# A nanobody against an archaeal nucleotidyltransferase domain

How can a binder grip a surface that mixes oily side chains, charges and a strand with exposed backbone? Burying hydrophobic groups is favorable, but any polar group covered along the way needs a partner to replace its water. That is the problem posed by this site on a nucleotidyltransferase domain-containing protein from Methanomicrobia.

Target sequence: MKRAYTVLLLVRAGIEEIAPGSIAVAVYGSTASGTFDEQSDIDILVIGDESQIDHDRVLALEAATGREAQVTTVPYYRWEQMKEESDPFVAGVLQNHIHVFGGAAL

Starting nanobody: QVQLVETGGGLVQPGGSLRLSCAASGFTFSYRIMGWARQVPGKGLEWVSYIPTPHNQFYQDSVKGRFTISRDNAKSTVYLQMNSLKPEDTAVYYCATDLPSGSSGIDYDSWGQGTQVTVSS

Backbone model:
């Protein structure tokens, strides 16, 4: 499928640098599953704090990909708590995502 | 300072509809998971729905198919469209800037004042 091309495109567009200092970054949703169309948003999860999002780099990512980025932050302790509770949002992300960085949290 | 203001509550007959709105300020709205919780008379606080992005919505089982959560990031506003209302939906509904979950709740510094919804014959 086109997953490897998608990963390359995201890395070239700067996905690794949108949230420096955060615990983890993942791409999920249609981008991760390969069911995207040309108008689909890039759904990005940041495990960390909203102050760690570099807004200029998010804009640069959007410019490089031509798609809107939907960045959502979840603090680490909330993410782990939601995993323990089998939260449906967390379960969906864990089931299929592009792992940008973040060790065992993802 | 985080500020959340709920509006749209009221008195409605069973089977009726209401639309709640929550205007938010004091934080980066588009980065936050938004949600609705409710305080049902004689029961504790329970989550109703949450929305991590405009296209990812989650609902408590008792409201699925009847309630629709949405958000407008440009207006920093989250909505709850409530259809086919039942007497058991009677509660004070709160908007929140954190994720509602089981018994863990939301830190109440991130809540609005609430809006009353009463479903009665």
């Amino acid at each position: 499928m086109k997953r490897a091309y998608t990963v390359l495109l995201l890395v070239r567009a700067g996905i690794e640098e949108i949230a420096p200092g955060s615990i983890a970054v993942a791409v999920y949703g249609s981008t991760a599953s390969g069911t995207f169309d040309e108008q689909s948003d890039i759904d990005i999860l940041v495990i960390g704090d909203e102050s760690q999002i570099d807004h200029d780099r998010v804009l640069a990512l959007e410019a490089a990909t031509g798609r809107e980025a939907q960045v959502t932050t979840v603090p680490y302790y909330r993410w782990e708590q939601m995993k323990e509770e089998s939260d449906p949002f967390v379960a969906g992300v864990l089931q299929n995502h592009i792992h940008v960085f973040g060790g065992a949290a993802l | 300072q985080v500020q959340l203001v709920e509006t749209g509550g009221g008195l409605v007959q069973p089977g009726g509809s209401l639309r709640l709105s929550c205007a938010a300020s004091g934080f980066t709205f588009s980065y936050r998971i938004m949600g609705w919780a409710r305080q049902v008379p004689g029961k504790g606080l329970e989550w109703v729905s949450y929305i991590p992005t405009p296209h990812n919505q989650f609902y408590q089982d008792s409201v699925k198919g009847r309630f629709t959560i949405s958000r407008d990031n440009a207006k920093s506003t989250v909505y709850l469209q409530m259809n086919s209302l039942k007497p058991e939906d009677t509660a004070v509904y709160y908007c929140a800037t954190d994720l509602p979950s089981g018994s863990s709740g939301i830190d109440y510094d991130s809540w609005g004042q609430g809006t009353q919804v009463t479903v009665s014959s």

The structures and binding effects described here are all inferred by computation, and none has been observed. Numbering runs sequentially along each chain, rather than by an antibody scheme. Every mutation is in the binder, and each mutant is made from the running best and compared with it.

## CDR2 near the target's acidic loop

What does H55→R do to predicted affinity? It raises it. Binder H55 packs against target D41, whereas arginine only grazes it, and binder T28 gains a backbone hydrogen bond to target E50. A positive charge may suit this acidic neighborhood, though no salt bridge appears. This mutant becomes the running best.

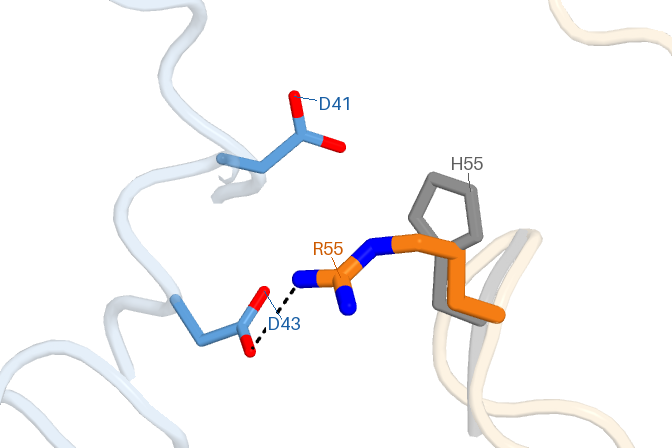
H55→R near target D41 and D43, with the old side chain gray, the new one orange and target residues blue. Only one of the repeated predictions is pictured each time, with dashes for its possible hydrogen bonds; only those that persist from model to model count as bonds in the text.

## CDR1 and CDR2 around the target strand

Is the R32→Y mutant predicted to bind more tightly or more loosely than the running best? Far more loosely. Binder R32, in CDR1, forms a salt bridge with target E50, and the mutant has no reliable pose. Neutral tyrosine cannot supply that charge pairing, a likely cause.

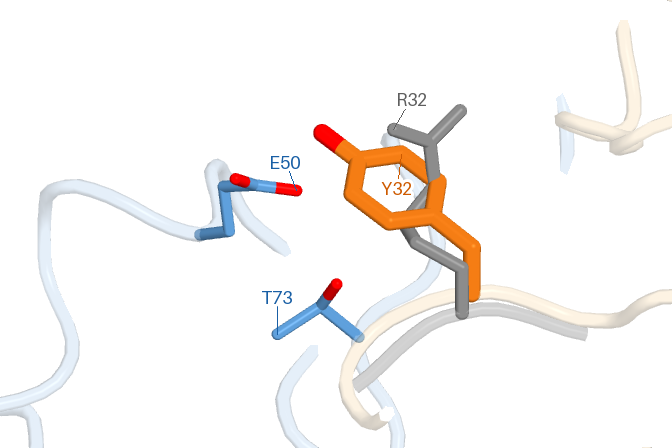
R32→Y overlaid on the earlier pose, with target E50 and T73.

Does the Y31→R mutant still hold on as well in the model? No, much less well. Binder Y31 packs against target I53 and V71, hydrogen-bonds to target H55, and pairs backbone to backbone with target T73. Arginine yields no dependable pose, plausibly because a flexible, charged chain fits poorly against those hydrophobic residues.

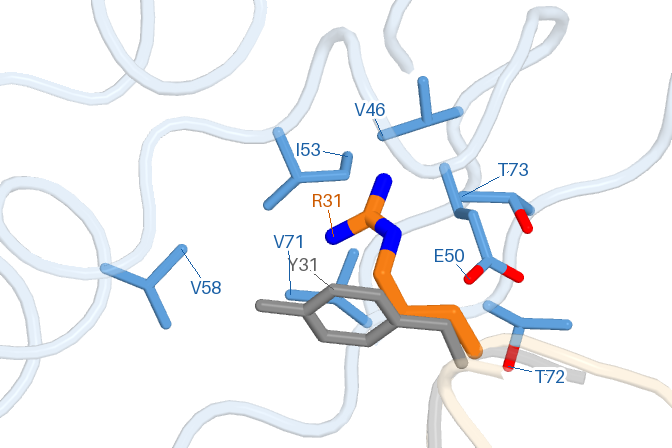
Y31→R superimposed on the earlier pose, with target E50, I53, V71 and T73.

Can F58→D out-bind the running best? No, it is predicted to fall far short. Binder F58, in CDR2, rests on target P88 and F89. Aspartate trades that ring for a small, charged group ill suited to a nonpolar patch, and no convincing complex emerges.

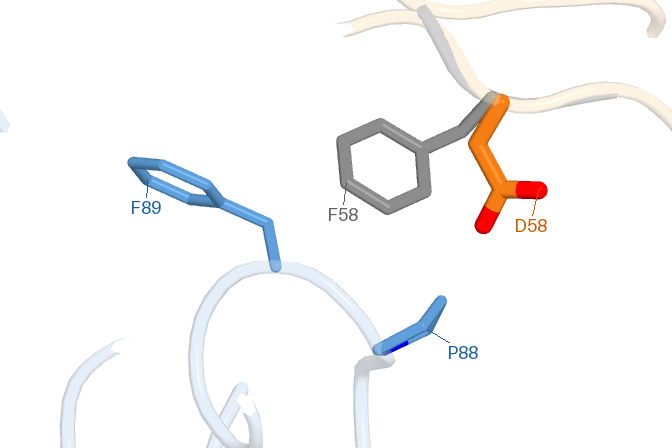
F58→D placed on the earlier pose, beside target P88 and F89.

What does Y31→L do to computed affinity? It lowers it sharply, leaving the pose uncertain. Leucine could in principle pack against target I53 and V71, but it lacks tyrosine's flat ring and cannot reach target H55 with a hydrogen bond. Hydrophobicity alone seems insufficient.

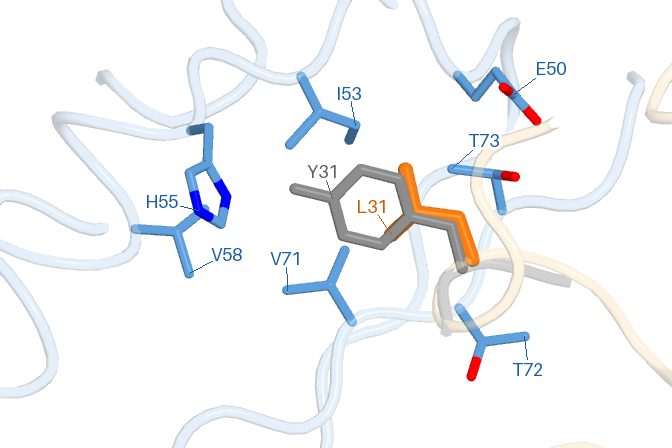
Y31→L overlaid on the earlier pose, with target I53, H55 and V71.

Does Y31→F make modelled binding tighter or looser? Much looser, with no trustworthy pose. Phenylalanine keeps the ring and removes only the hydroxyl, which suggests that the hydrogen bond to target H55 matters.

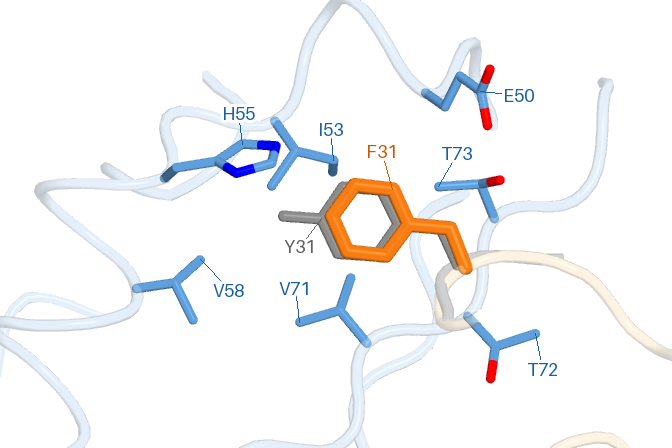
Y31→F among target I53, H55, V71 and T73.

Is the T28→D mutant expected to keep its hold on the target? No, its hold weakens greatly. In the running best, binder T28 in CDR1 makes side-chain and backbone hydrogen bonds with target E50. Aspartate would set one negative charge against another, which may explain why no pose is well supported.

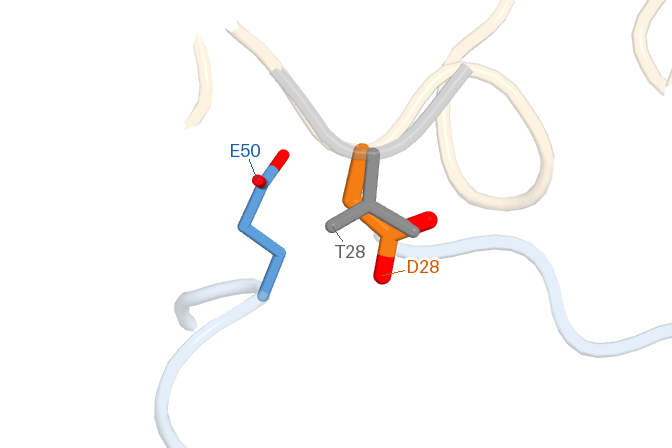
T28→D superimposed on the earlier pose, next to target E50.

## CDR3 beside the target helix

Can L99→G beat the running best? No, predicted binding is far weaker, and the model cannot place the mutant with confidence. Binder L99 only brushes target R78 and M82 in the running best, so its contacts explain little. Glycine may leave CDR3 too flexible.

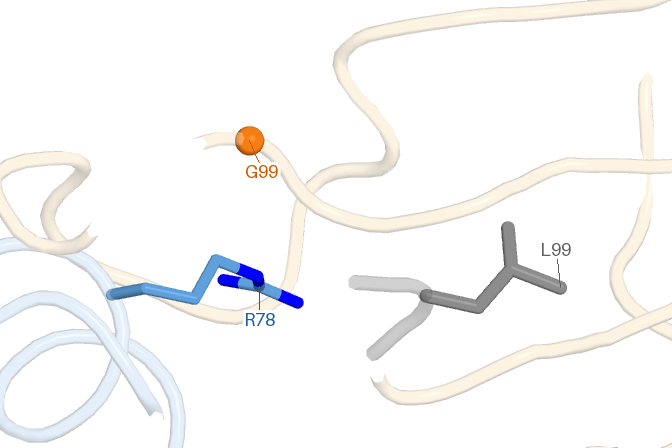
L99→G placed on the earlier pose, near target R78.

## The target's hydrophobic patches

What happens to predicted affinity with P52→S? It drops steeply, and no clear pose remains. Binder P52, in CDR2, packs against target F89 and makes a backbone hydrogen bond with target T72. Serine probably sacrifices both nonpolar surface and the rigidity that positions this backbone.

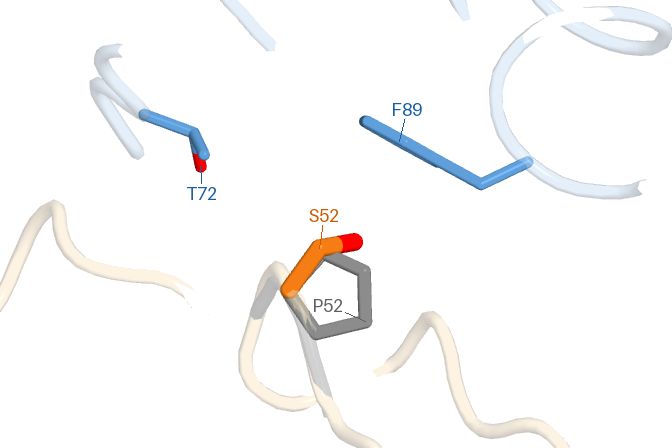
P52→S overlaid on the earlier pose, with target T72 and F89.

Is F58→K expected to tighten or loosen binding? It loosens it greatly, again without a dependable pose. Lysine, like aspartate, removes the ring that covers target P88 and F89. Since either charge fares badly, the missing aromatic packing is the likelier explanation.

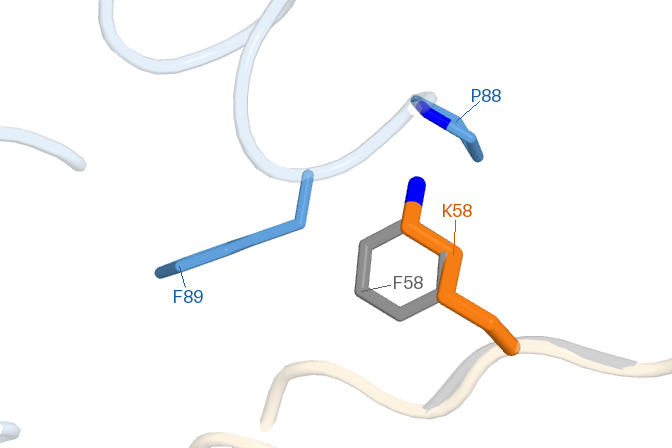
F58→K superimposed on the earlier pose, beside target P88 and F89.

Does the Y31→K mutant hold on as well as before? No, its computed hold is far poorer and its placement unresolved. Lysine can donate hydrogen bonds, but like arginine it would bring a charge to target I53 and V71, where tyrosine lays a ring.

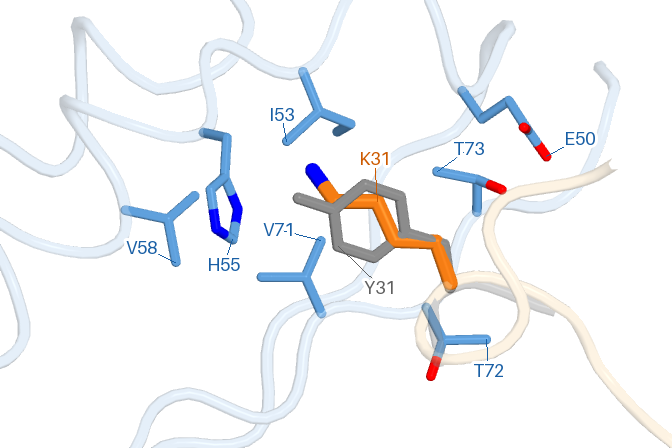
Y31→K placed on the earlier pose, with target I53, H55 and V71.

## Along the CDR3 loop

Can Y108→G out-bind the running best? Yes, the model says it can. Neither tyrosine nor glycine at this binder position touches the target consistently, so contacts do not explain the gain. Removing the bulky ring may let CDR3 settle differently. The mutation is carried forward alongside H55→R.

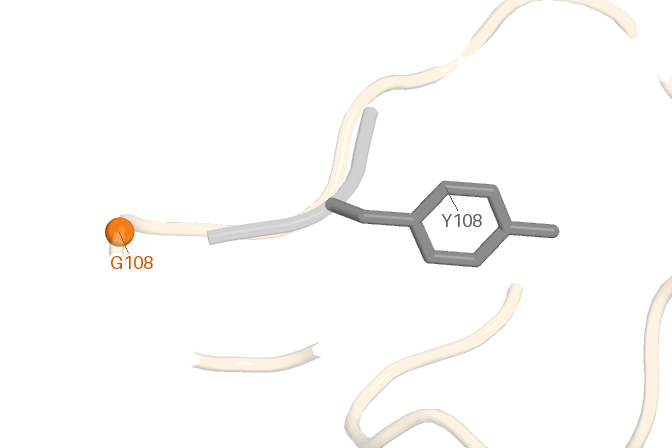
Y108→G with the old binder laid onto the new pose, and no target residue close enough to draw.

What does P100→T do to modelled affinity? It raises it. Binder P100 packs against target R78 and M82, while threonine keeps the M82 packing and hydrogen-bonds to R78. Binder S103 and S104 also gain hydrogen bonds to target E85. Threonine's methyl and hydroxyl seem to suit this mixed surface, and the mutation joins the running best.

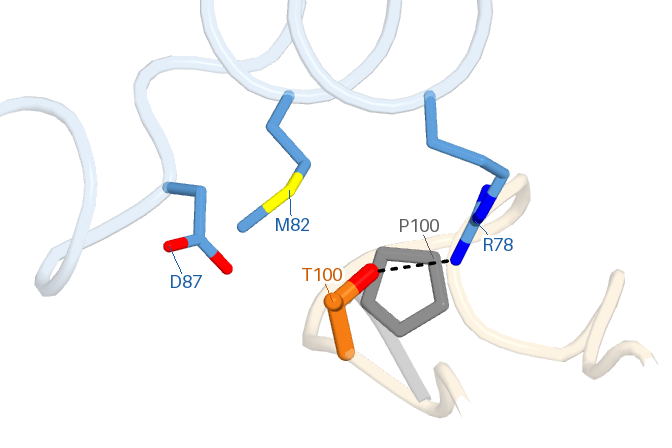
P100→T with target R78, M82 and D87.

## CDR1 and CDR2 along the target strand

With CDR3 now altered, is Y31→F predicted to bind more tightly or more loosely than the running best? More loosely, though this time it has a defined pose. Phenylalanine keeps the packing on target I53 and V71 and the backbone bonds to target T73, but merely rests against target H55, again implicating the hydroxyl. Binder D107 gains a salt bridge to target R78, while binder T100 and S103 lose their hydrogen bonds to target R78 and E85, respectively.

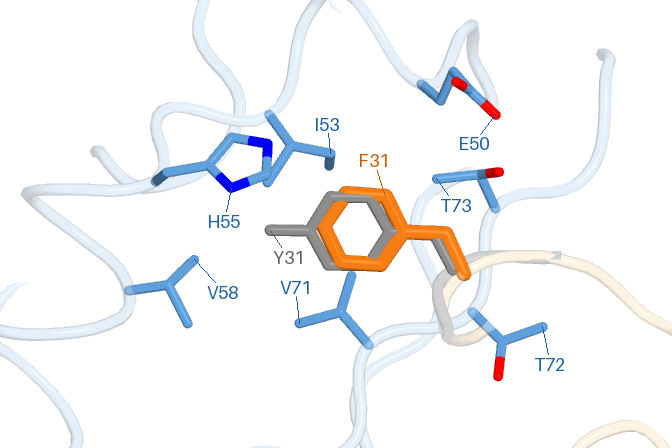
Y31→F in the updated binder, among target I53, H55, V71 and T73.

Does Y31→D preserve the predicted hold? No, the mutant holds on far less well and has no credible pose. Aspartate is probably too short and too charged to replace tyrosine against target I53 and V71, and it may be repelled by nearby target E50.

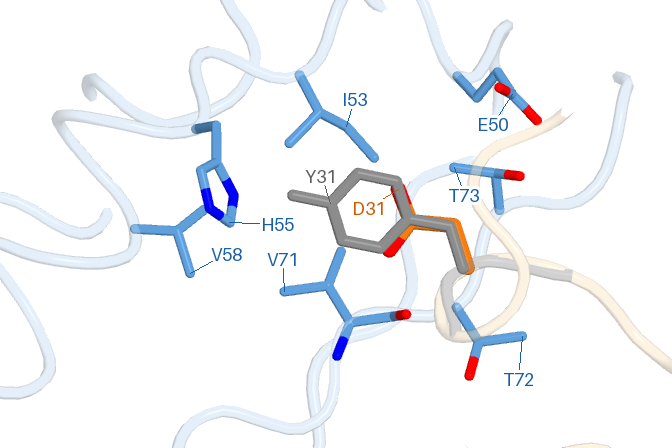
Y31→D overlaid on the earlier pose, with target E50, I53, H55 and V71.

Can Y31→W outdo the running best? No, its computed binding falls far short. Tryptophan keeps the backbone bonds to target T73 and packs against target E50, I53, H55 and V71, but the hydrogen bond to H55 disappears. Binder S103 and S104 lose their bonds to target E85, although binder D107 gains a salt bridge to target R78. The larger ring may shift the whole binder.

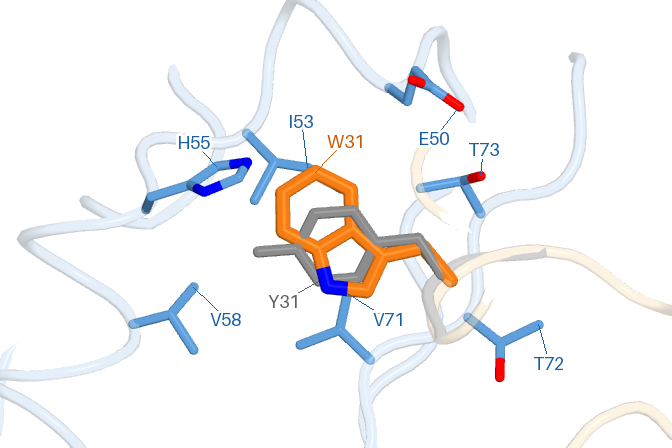
Y31→W among target E50, I53, H55, V71 and T73.

What does P54→S do to expected affinity? It lowers it greatly. Binder P54, in CDR2, packs against target Q70, whereas serine makes no lasting contact. Binder S103 also loses its backbone hydrogen bond to target E85. As at binder position 52, proline may provide loop shape as well as packing.

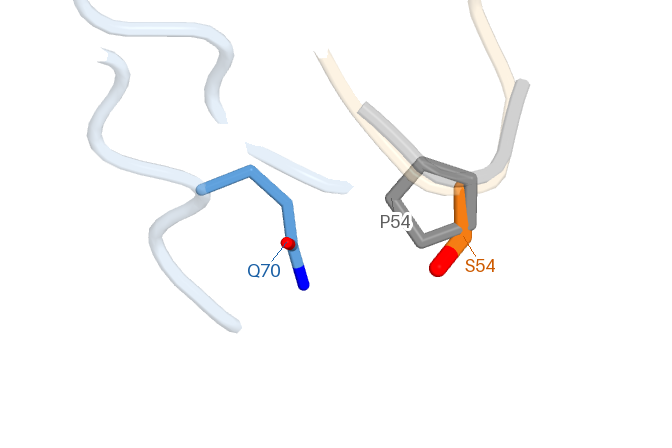
P54→S beside target Q70.

Is the I33→T mutant modelled to bind more tightly or more loosely? Much more loosely. Binder I33, in CDR1, packs against target T72 and F89, while the smaller, more polar threonine only skims T72, probably leaving a gap. Binder T100 and S103 lose their hydrogen bonds to target R78 and E85, and a new salt bridge from binder D109 to R78 does not appear to compensate.

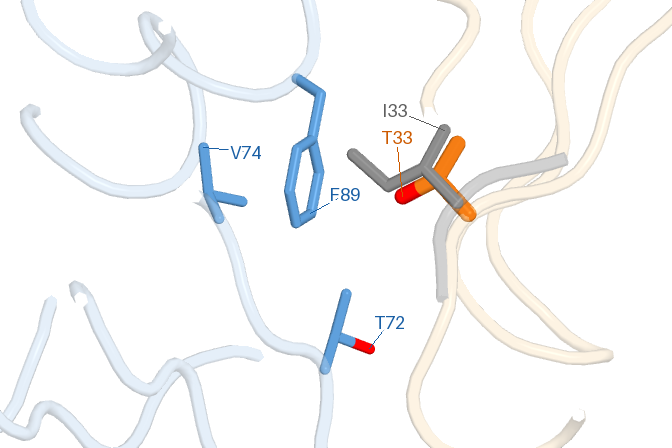
I33→T with target T72, V74 and F89.

## The whole interface

The best design combines H55→R, Y108→G and P100→T. It is predicted to bind far better than the starting nanobody, with a confidently modelled interface.

Its sequence: QVQLVETGGGLVQPGGSLRLSCAASGFTFSYRIMGWARQVPGKGLEWVSYIPTPRNQFYQDSVKGRFTISRDNAKSTVYLQMNSLKPEDTAVYYCATDLTSGSSGIDGDSWGQGTQVTVSS

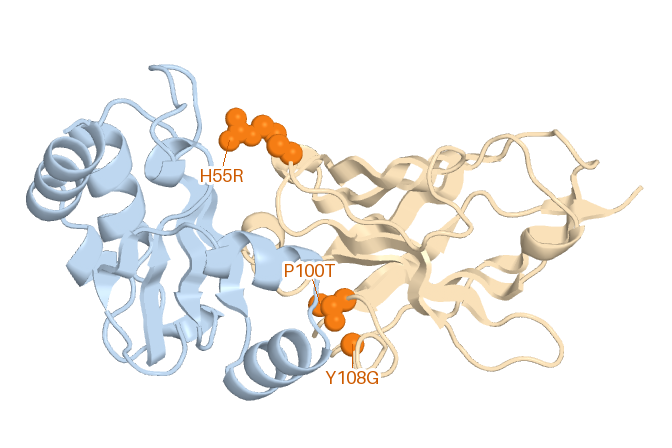
The whole final complex, with the target pale blue, the binder pale orange and side chains that differ from the start as orange spheres.

What does this target want from a binder? The predictions favor tyrosine at binder position 31, with its ring on target I53 and V71, its hydroxyl at target H55 and its backbone paired with target T73. Nearby, target E50 suits a hydrogen-bond donor and a positive charge, supplied by binder T28 and R32.

Around target F89, they favor nonpolar packing from binder I33, P52 and F58, with binder P54 against target Q70 and arginine at binder position 55. In CDR3 they favor keeping L99, with threonine at 100 to meet target R78 and M82, and glycine at 108. The binder's loop serines then hydrogen-bond to target E85 and D87.

The predictions argue against replacing binder Y31, even with another aromatic, setting an acid beside target E50, putting charged or small polar groups on the hydrophobic patches, or exchanging the CDR2 prolines for serine.